Designing a minibinder against a Bacteroidota four helix bundle protein, one mutant at a time

The target is a four helix bundle protein from Bacteroidota.

Target sequence: MNNEQMSNNIILDKTYSFAVLMVRRSQKLVSEKKEYVLSKQILRSGTSIGANTEEAVGGISKKDFIAKLSIAYKEARETKYWLRILKDTGYISENEFQKYYTQSLILQEAIYKRECQTTKHI

Starting binder sequence: NDEDLDEAFDKYLAAAQNHMDKLDAIDDAEDAGGLSAEERKALEKEVEESRKEYEKARREFGEKMKKQ

Predicted starting complex, target first:
């Protein structure tokens, strides 16, 4: 397995784990807080990070790879926005916010790193 | 170079994981029956120390990214 495959596996694993976490958090917002609007927003953006990363890795060119990672990057940024709103409106605790925000920021920066390294080699 | 950037990212990831583990420790103690004021203060100190290390590692990663 070469360095590109190992880097892709790490991003795929982490974006998938985060997607599962976002599903679970969205379910709790619905069941425990009866919050139906923001829960859908964070569910969509939070799971889209991994969905677009999967499409990037499955693509046929480096340019397609970069384009799909750029979408995944945007979804990570959007997810951070929803997390700030959920914290500031009291739907999630500060502790929960710090855990989710840290993970989303890690994903955003991992994706950007992978984009930059790929662009350098085009 | 890519090795320096990969190393800086690995340190950042490890520091981030440690920080999240310290946050989990507070949640785990709350789930187990709560925390005394002294226990909470001790765990909050660990969270704060881990946050500083996480932020340092992220800054160092960011500096390596700029040099790419």
């Amino acid at each position: 397995m070469n360095n590109e495959q190992m880097s892709n596996n790490i991003i795929l694993d982490k974006t998938y784990s985060f997607a599962v976490l976002m599903v679970r958090r969205s379910q709790k917002l619905v069941s425990e807080k009866k919050e139906y609007v923001l829960s859908k927003q964070i569910l969509r953006s939070g799971t889209s990070i991994g969905a677009n990363t999967e499409e990037a890795v499955g693509g046929i060119s480096k340019k397609d790879f970069i384009a799909k990672l750029s979408i995944a990057y945007k979804e990570a940024r959007e997810t951070k926005y929803w997390l700030r709103i959920l914290k500031d409106t009291g739907y999630i605790s500060e502790n929960e916010f710090q855990k989710y925000y840290t993970q989303s920021l890690i994903l955003q920066e991992a994706i950007y790193k992978r984009e930059c390294q790929t662009t350098k080699h085009i | 170079n890519d090795e320096d950037l990969d190393e800086a990212f690995d340190k950042y990831l490890a520091a981030a994981q440690n920080h999240m583990d310290k946050l989990d420790a507070i949640d785990d103690a709350e789930d187990a029956g709560g925390l005394s004021a002294e226990e909470r203060k001790a765990l909050e100190k660990e969270v704060e120390e881990s946050r500083k290390e996480y932020e340092k590692a992220r800054r160092e990663f960011g500096e390596k990214m700029k040099k790419q």

Both the structures and the effects on binding described here are computed by a structure prediction model, not measured, and real binding may turn out differently.

The first mutant makes two changes in the binder's helix 1, D2S and F9Y, and is predicted to impair binding. In the parent, D2 packs against the target's Q117, pairs its charge with K120 and hydrogen-bonds to H121. S2 keeps only a hydrogen bond to Q117. Y9 still packs on the target's A110 and K113, now also touches E109, and adds a hydrogen bond to the backbone of I106. The likelier weak point is S2, since serine has no charge to offer K120, but the two changes were not separated. The parent stays as it was.

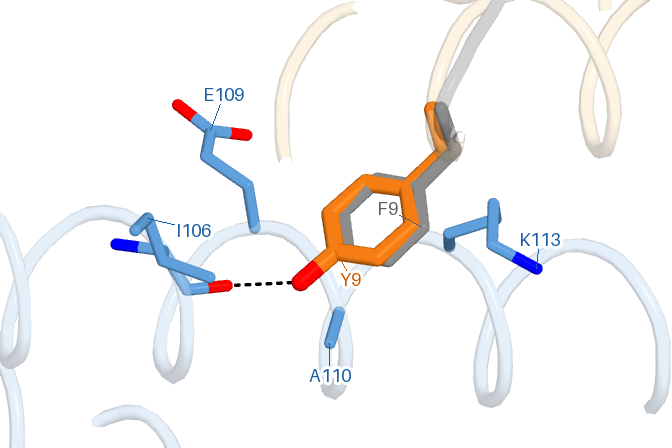
Close-up of F9Y with the target's I106, E109, A110 and K113; the old side chain is gray, the new one orange and the target's residues blue. Dashes in these pictures mark polar contacts in a single prediction; the discussion ignores those that don't recur across predictions.

Next comes a single change in helix 2, Y54M, and it is predicted to improve binding. Y54 packs on the target's T102, while M54 only grazes it. Elsewhere, the binder's F9 gains packing on E109, but Y12 loses its hydrogen bond to E109 and R58 loses its salt bridge with the same residue. On paper that is a net loss of contacts, so the contacts don't explain the gain. Because Y54M is the only change, the gain does belong to it. M54 is carried forward into the new parent.

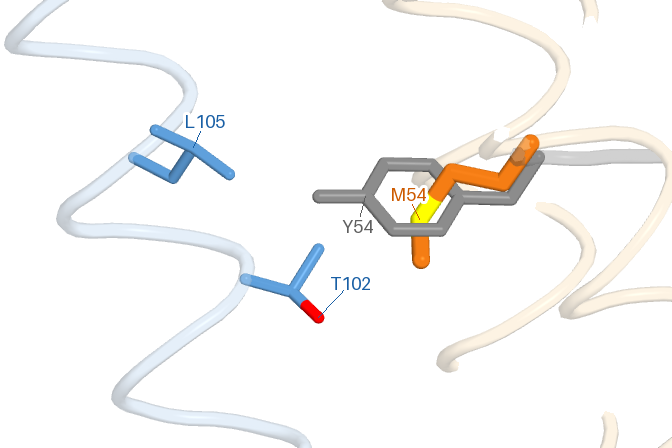
Close-up of Y54M with the target's T102 and L105.

Y12L in helix 1 and F61Y in helix 2 are tried together, and the pair is predicted to impair binding severely. Y12 packs on the target's I106 and E109; L12 keeps I106 but loses E109. Y61 packs on E109 and K113 just as F61 does. R58 regains its salt bridge with E109 but now also sits near the target's K80, a like charge. At the start of helix 1, D2 and L5 both lose their packing on Q117, and D2 loses its hydrogen bond to H121. Leucine is smaller than tyrosine and has no aromatic ring, which may be why E109 is lost, though F61Y could share the blame. The parent is kept.

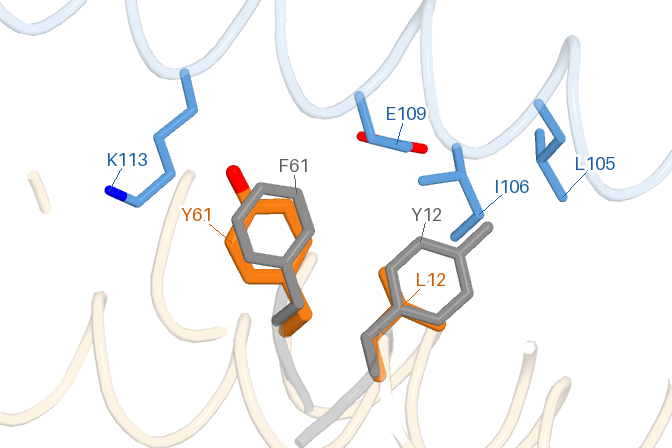
Close-up of Y12L and F61Y with the target's L105, I106, E109 and K113.

M20T, alone in helix 1, is predicted to leave binding about where it was. M20 packs on the target's K99, T102 and Q103; T20, with its shorter side chain, packs only on K99. Losing two neighbours at no visible cost suggests that those contacts contribute little here. The change is not adopted.

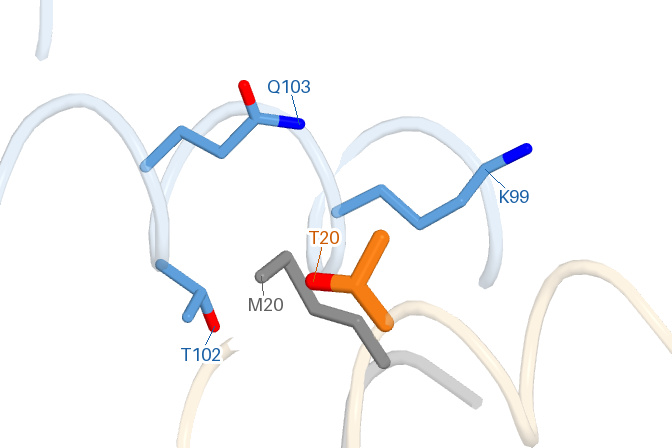
Close-up of M20T with the target's K99, T102 and Q103.

D6H and L13R, both in helix 1, make up the next mutant, which is predicted to impair binding. D6 forms a salt bridge with the target's K113 and a hydrogen bond to Q117. H6 packs on K113 and hydrogen-bonds to it, but the salt bridge and the link to Q117 are gone. L13 packs on K14 and I106, whereas R13 has only a slight touch on I106. D2 also loses its contacts with Q117 and H121. A plausible reason is charge: an acid suits a lysine better than histidine does, and arginine has little to gain beside K14. The parent carries on unchanged.

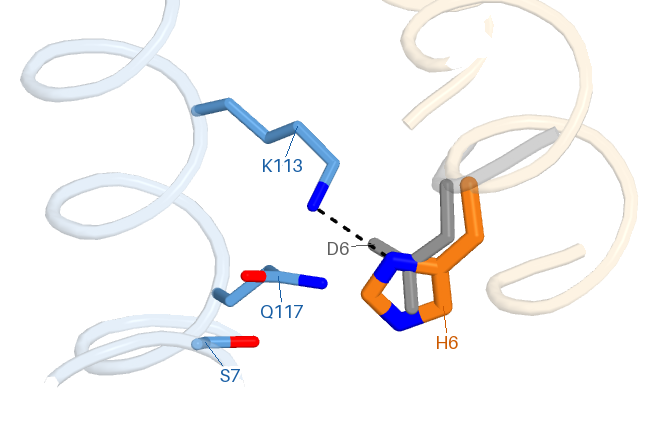
Close-up of D6H with the target's S7, K113 and Q117.

Three changes come together here, L13I and A16G in helix 1 and R58E in helix 2, and the mutant is predicted to impair binding by a wide margin. I13 keeps the packing on the target's I106 but loses K14. A16 packs on I106, while G16 makes only faint contact with T102 and I106. R58 packs on L105; E58 instead sits close to E109, another negative charge. D2 and L5 lose their packing on Q117 as well. Repulsion between E58 and E109 probably contributes, but nothing here isolates it. None of the three is kept.

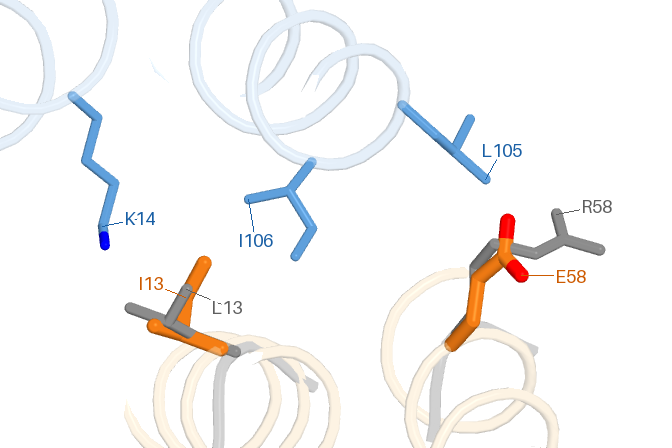
Close-up of L13I and R58E with the target's K14, L105 and I106.

L5F and F9L, one turn apart in helix 1, are predicted to impair binding severely. In the parent, L5 packs on the target's K113 and Q117, and F9 on E109, A110 and K113. For the mutant, the model doesn't settle on a reliable placement of the binder, so there are no new contacts to compare. One possible reading is that this stretch of the helix depends on the size and shape of its side chains, with a ring at position 9 rather than position 5. Which change does the harm can't be told. The parent remains.

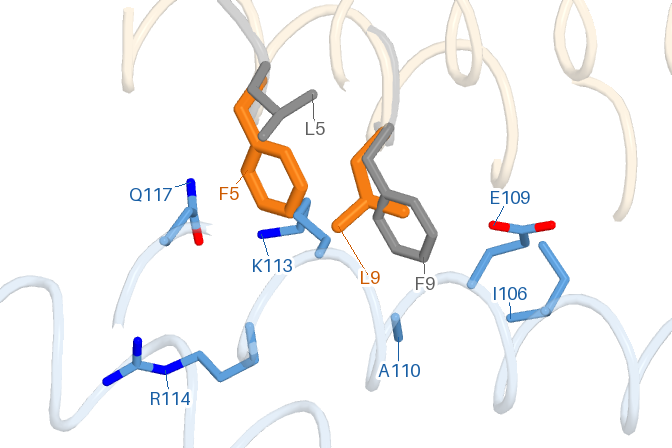
Close-up of L5F and F9L, with the mutant laid onto the earlier design's pose, and the target's I106, E109, A110, K113, R114 and Q117.

D24R in helix 1 joins M54L and R58I in helix 2, and the trio is predicted to impair binding heavily. D24 forms a salt bridge with the target's K99; R24 has no lasting contact with the target. L54 grazes T102 much as M54 does. R58 packs on L105, but I58 hardly reaches it. D2 and L5 also lose their packing on Q117. The clearest mismatch is at position 24, where a positive side chain replaces the partner of a lysine, though the other two changes may matter too. All three are dropped.

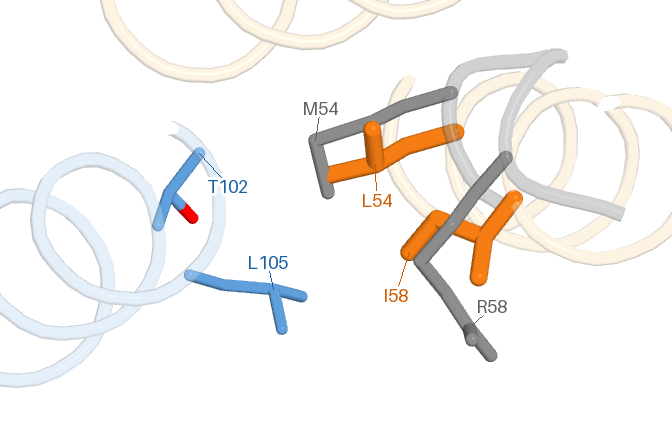
Close-up of M54L and R58I with the target's T102 and L105.

This mutant combines N1D in the loop before helix 1 with Y12N and D27N within the helix, and it is predicted to impair binding greatly. N1 just brushes the target's K120, and D1 has no steady contact. Y12 packs on I106 and E109; N12 keeps only a hydrogen bond to E109. D27 hydrogen-bonds to N95 and pairs its charge with K99, while N27 merely skims N95. D24 now packs on K99 and R58 on E109, but L13 loses I106. Asparagine is small and polar at position 12 and uncharged at position 27, so either change could hurt. The parent stands.

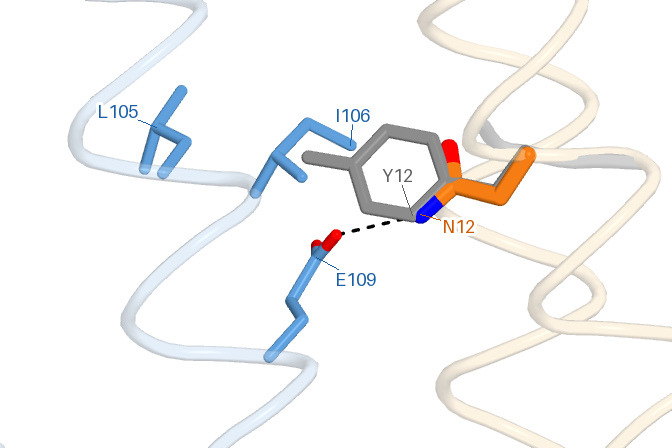
Close-up of Y12N with the target's L105, I106 and E109.

L13M and I26L, two swaps between nonpolar side chains in helix 1, are predicted to make no real difference to binding. M13 packs on the target's K14 and I106 exactly as L13 does, and L26 touches N95 as lightly as I26. D2 gains a hydrogen bond to Q117, with no visible benefit. Similar side chains making the same contacts fit an unchanged result. Neither change is taken up.

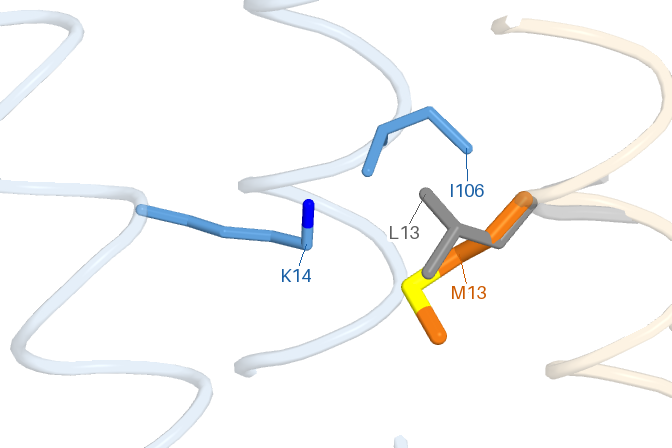
Close-up of L13M with the target's K14 and I106.

Y12F in helix 1 is paired with Q68L in the loop at the binder's far end, and together they are predicted to improve binding. F12 keeps the packing on the target's I106 and E109 and adds L105. Q68 hydrogen-bonds to K120; L68 gives that up and packs on C116, Q117 and K120. H19 gains a hydrogen bond to Q98, and R58 a salt bridge with E109. There are losses too: D2 lets go of Q117 and H121, and D6 loses its hydrogen bond to Q117. Both new side chains are less polar and pack more widely, which may be the source of the gain, but the credit can't be divided. F12 and L68 both enter the new parent.

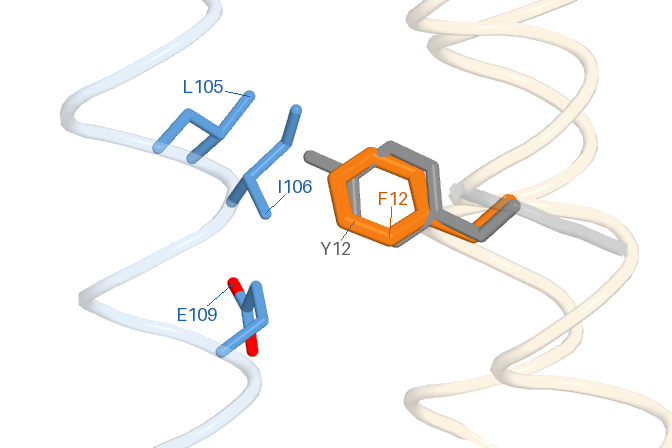
Close-up of Y12F with the target's L105, I106 and E109.

F12V and L23M, both in helix 1, are predicted to impair binding. F12 packs on the target's L105, I106 and E109, while V12 has only light contact with I106 and E109. M23 keeps its backbone hydrogen bond to N95 and its packing on Q98 and K99, but no longer packs on N95. D2 and D6 recover their contacts with Q117 and H121, yet L13 loses I106, H19 loses Q98 and R58 loses L105. Valine is probably too small to fill the space of a phenyl ring, though L23M may add to the loss. The parent is retained.

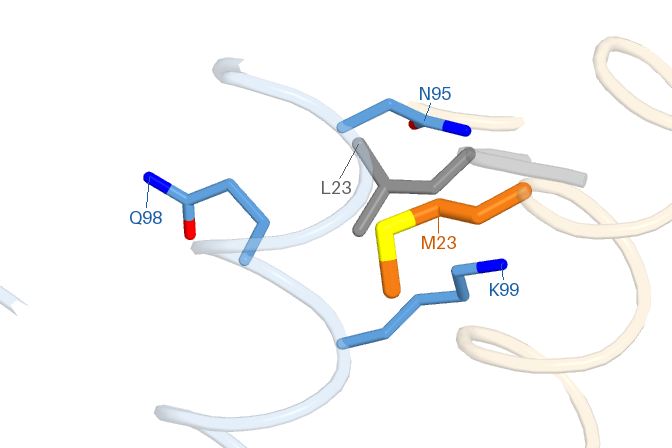
Close-up of L23M with the target's N95, Q98 and K99.

L5V in helix 1 is combined with A57K and G62L in helix 2, and the mutant is predicted to improve binding. V5 still packs on the target's K113 but not on Q117. Position 57 has no steady contact with the target before or after. G62 has none either, whereas L62 packs on Y112. D2 regains Q117 and H121, and D6 regains its hydrogen bond to Q117. Glycine has no side chain to pack with, so L62 is a reasonable candidate for the gain, but the three changes are not separated. All three go into the new parent.

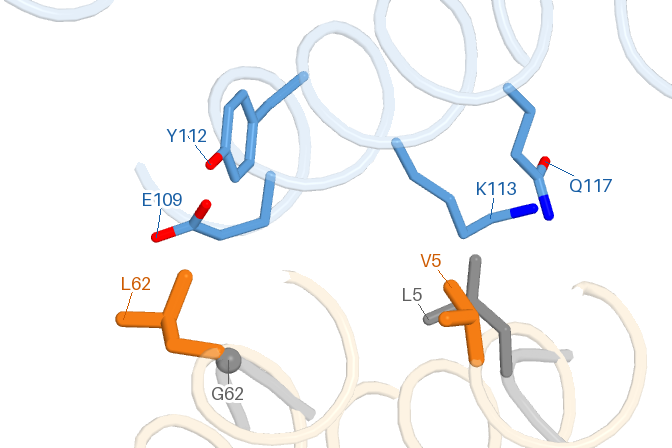
Close-up of L5V and G62L with the target's E109, Y112, K113 and Q117.

F12L and L23K in helix 1 are tried with F61L in helix 2, and the result is predicted to impair binding drastically. In the parent, F12 packs on the target's L105, I106 and E109, L23 on N95, Q98 and K99, and F61 on E109 and K113. The model no longer places this mutant reliably, so its contacts can't be read. Two aromatic rings are gone and a lysine now faces the target's K99; any of these could be responsible. The parent is unchanged.

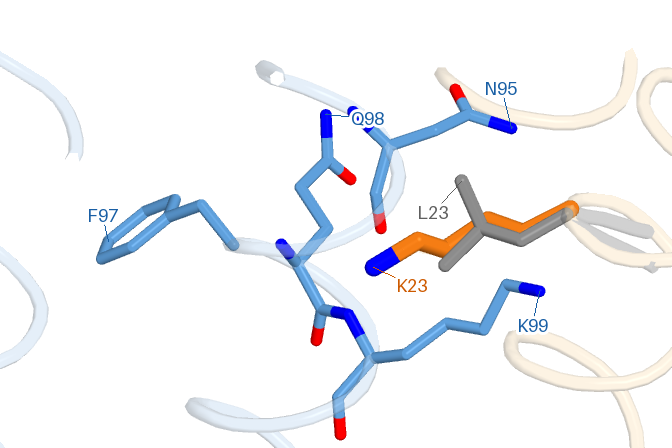
Close-up of L23K, with the mutant laid onto the earlier design's pose, and the target's N95, F97, Q98 and K99.

L13Q is a single change in helix 1, and predicted binding stays about the same. L13 packs on the target's I106, and so does Q13. Glutamine is polar but close to leucine in length, which may be why the contact survives. The parent keeps L13.

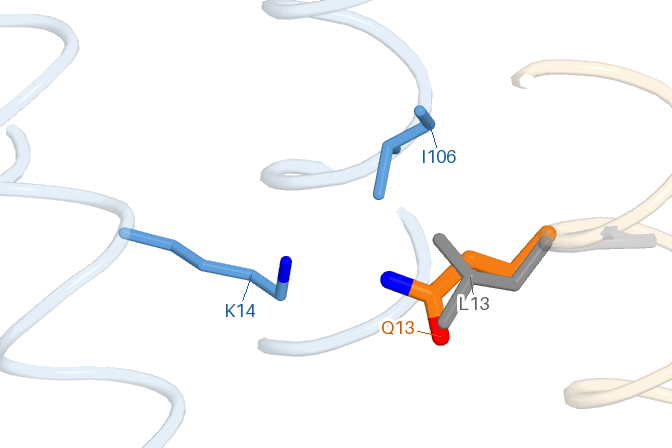
Close-up of L13Q with the target's K14 and I106.

L62K, a lone change in helix 2, is predicted to be neutral for binding. L62 packs on the target's Y112; K62 turns to E109 instead, packing on it and forming a salt bridge. One kind of contact seems to make up for the other. This also shows that leucine is not specifically required at position 62. L62 stays.

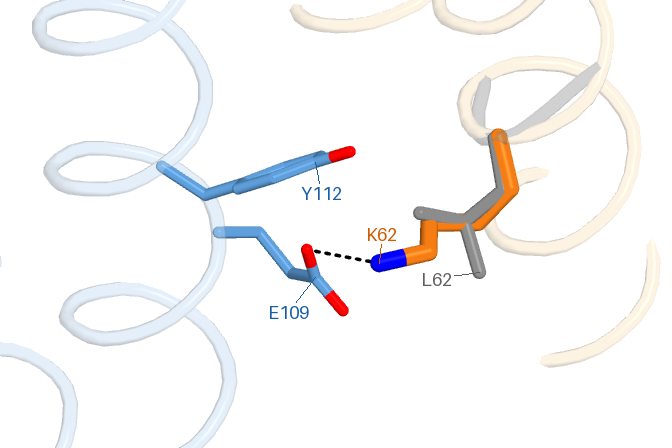
Close-up of L62K with the target's E109 and Y112.

I26H in helix 1 comes with A37D and M65L in helix 2, and the mutant is predicted to bind about as well as the parent. H26 hydrogen-bonds to the target's N95, which I26 only touches. Position 37 has no steady contact with the target either way. L65 packs on Y112, K113 and C116, just as M65 does. With the main packing preserved, a level result is unsurprising, and the extra hydrogen bond brings no visible gain. The parent is not replaced.

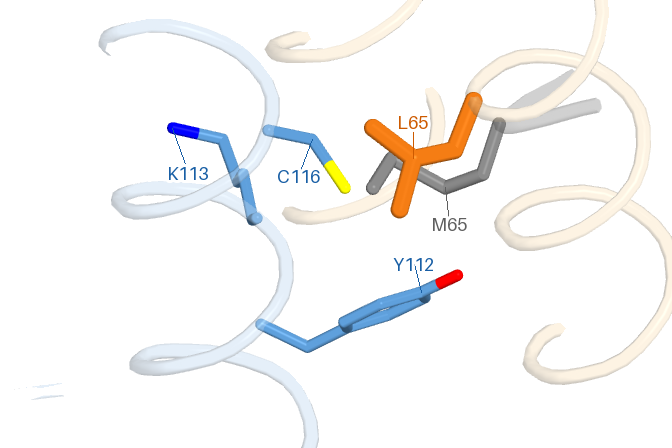
Close-up of M65L with the target's Y112, K113 and C116.

The best design overall is therefore the parent carrying Y54M, Y12F, Q68L, L5V, A57K and G62L, and it is predicted to bind far better than the starting design.

Final binder sequence: NDEDVDEAFDKFLAAAQNHMDKLDAIDDAEDAGGLSAEERKALEKEVEESRKEMEKKRREFLEKMKKL

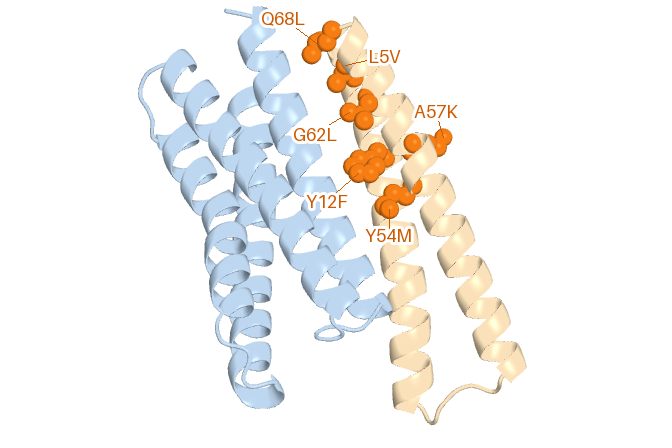
The whole final complex, with the target in pale blue, the binder in pale orange, and the side chains that differ from the start shown as orange spheres.

For this target, the predictions favor a binder whose helix 1 carries most of the interface, with helix 2 supporting it. Position 12 looks central: it sits on the target's L105, I106 and E109 and favors an aromatic ring. Leucine, asparagine and valine all appear there in losing mutants, though always with other changes. Phenylalanine is also the safer choice at 9 and 61, with the same caution.

Around the ring, the predictions favor acids facing the target's lysines: D2 toward K120, D6 toward K113, and D24 and D27 toward K99. Mutants that remove these charges lose ground, but never as single changes. R58 is best left as arginine, near L105 and E109; glutamate and isoleucine both appear there in heavy losses. L23 is also worth keeping, since methionine and lysine came only in losing combinations.

Other positions are more forgiving. Position 13 accepts leucine, methionine or glutamine, position 20 accepts threonine, and position 65 takes methionine or leucine. Position 62 works equally well with leucine or lysine. At 54, methionine is favored over tyrosine, the one gain here that belongs to a single change. Valine at 5 and leucine at 68 came in with improvements, but their own shares are unknown.

What to avoid, then, is shrinking the ring at 12, putting positive charge beside the target's lysines or negative charge beside E109, and judging a change by its number of contacts alone: Y54M lost contacts and still came out ahead.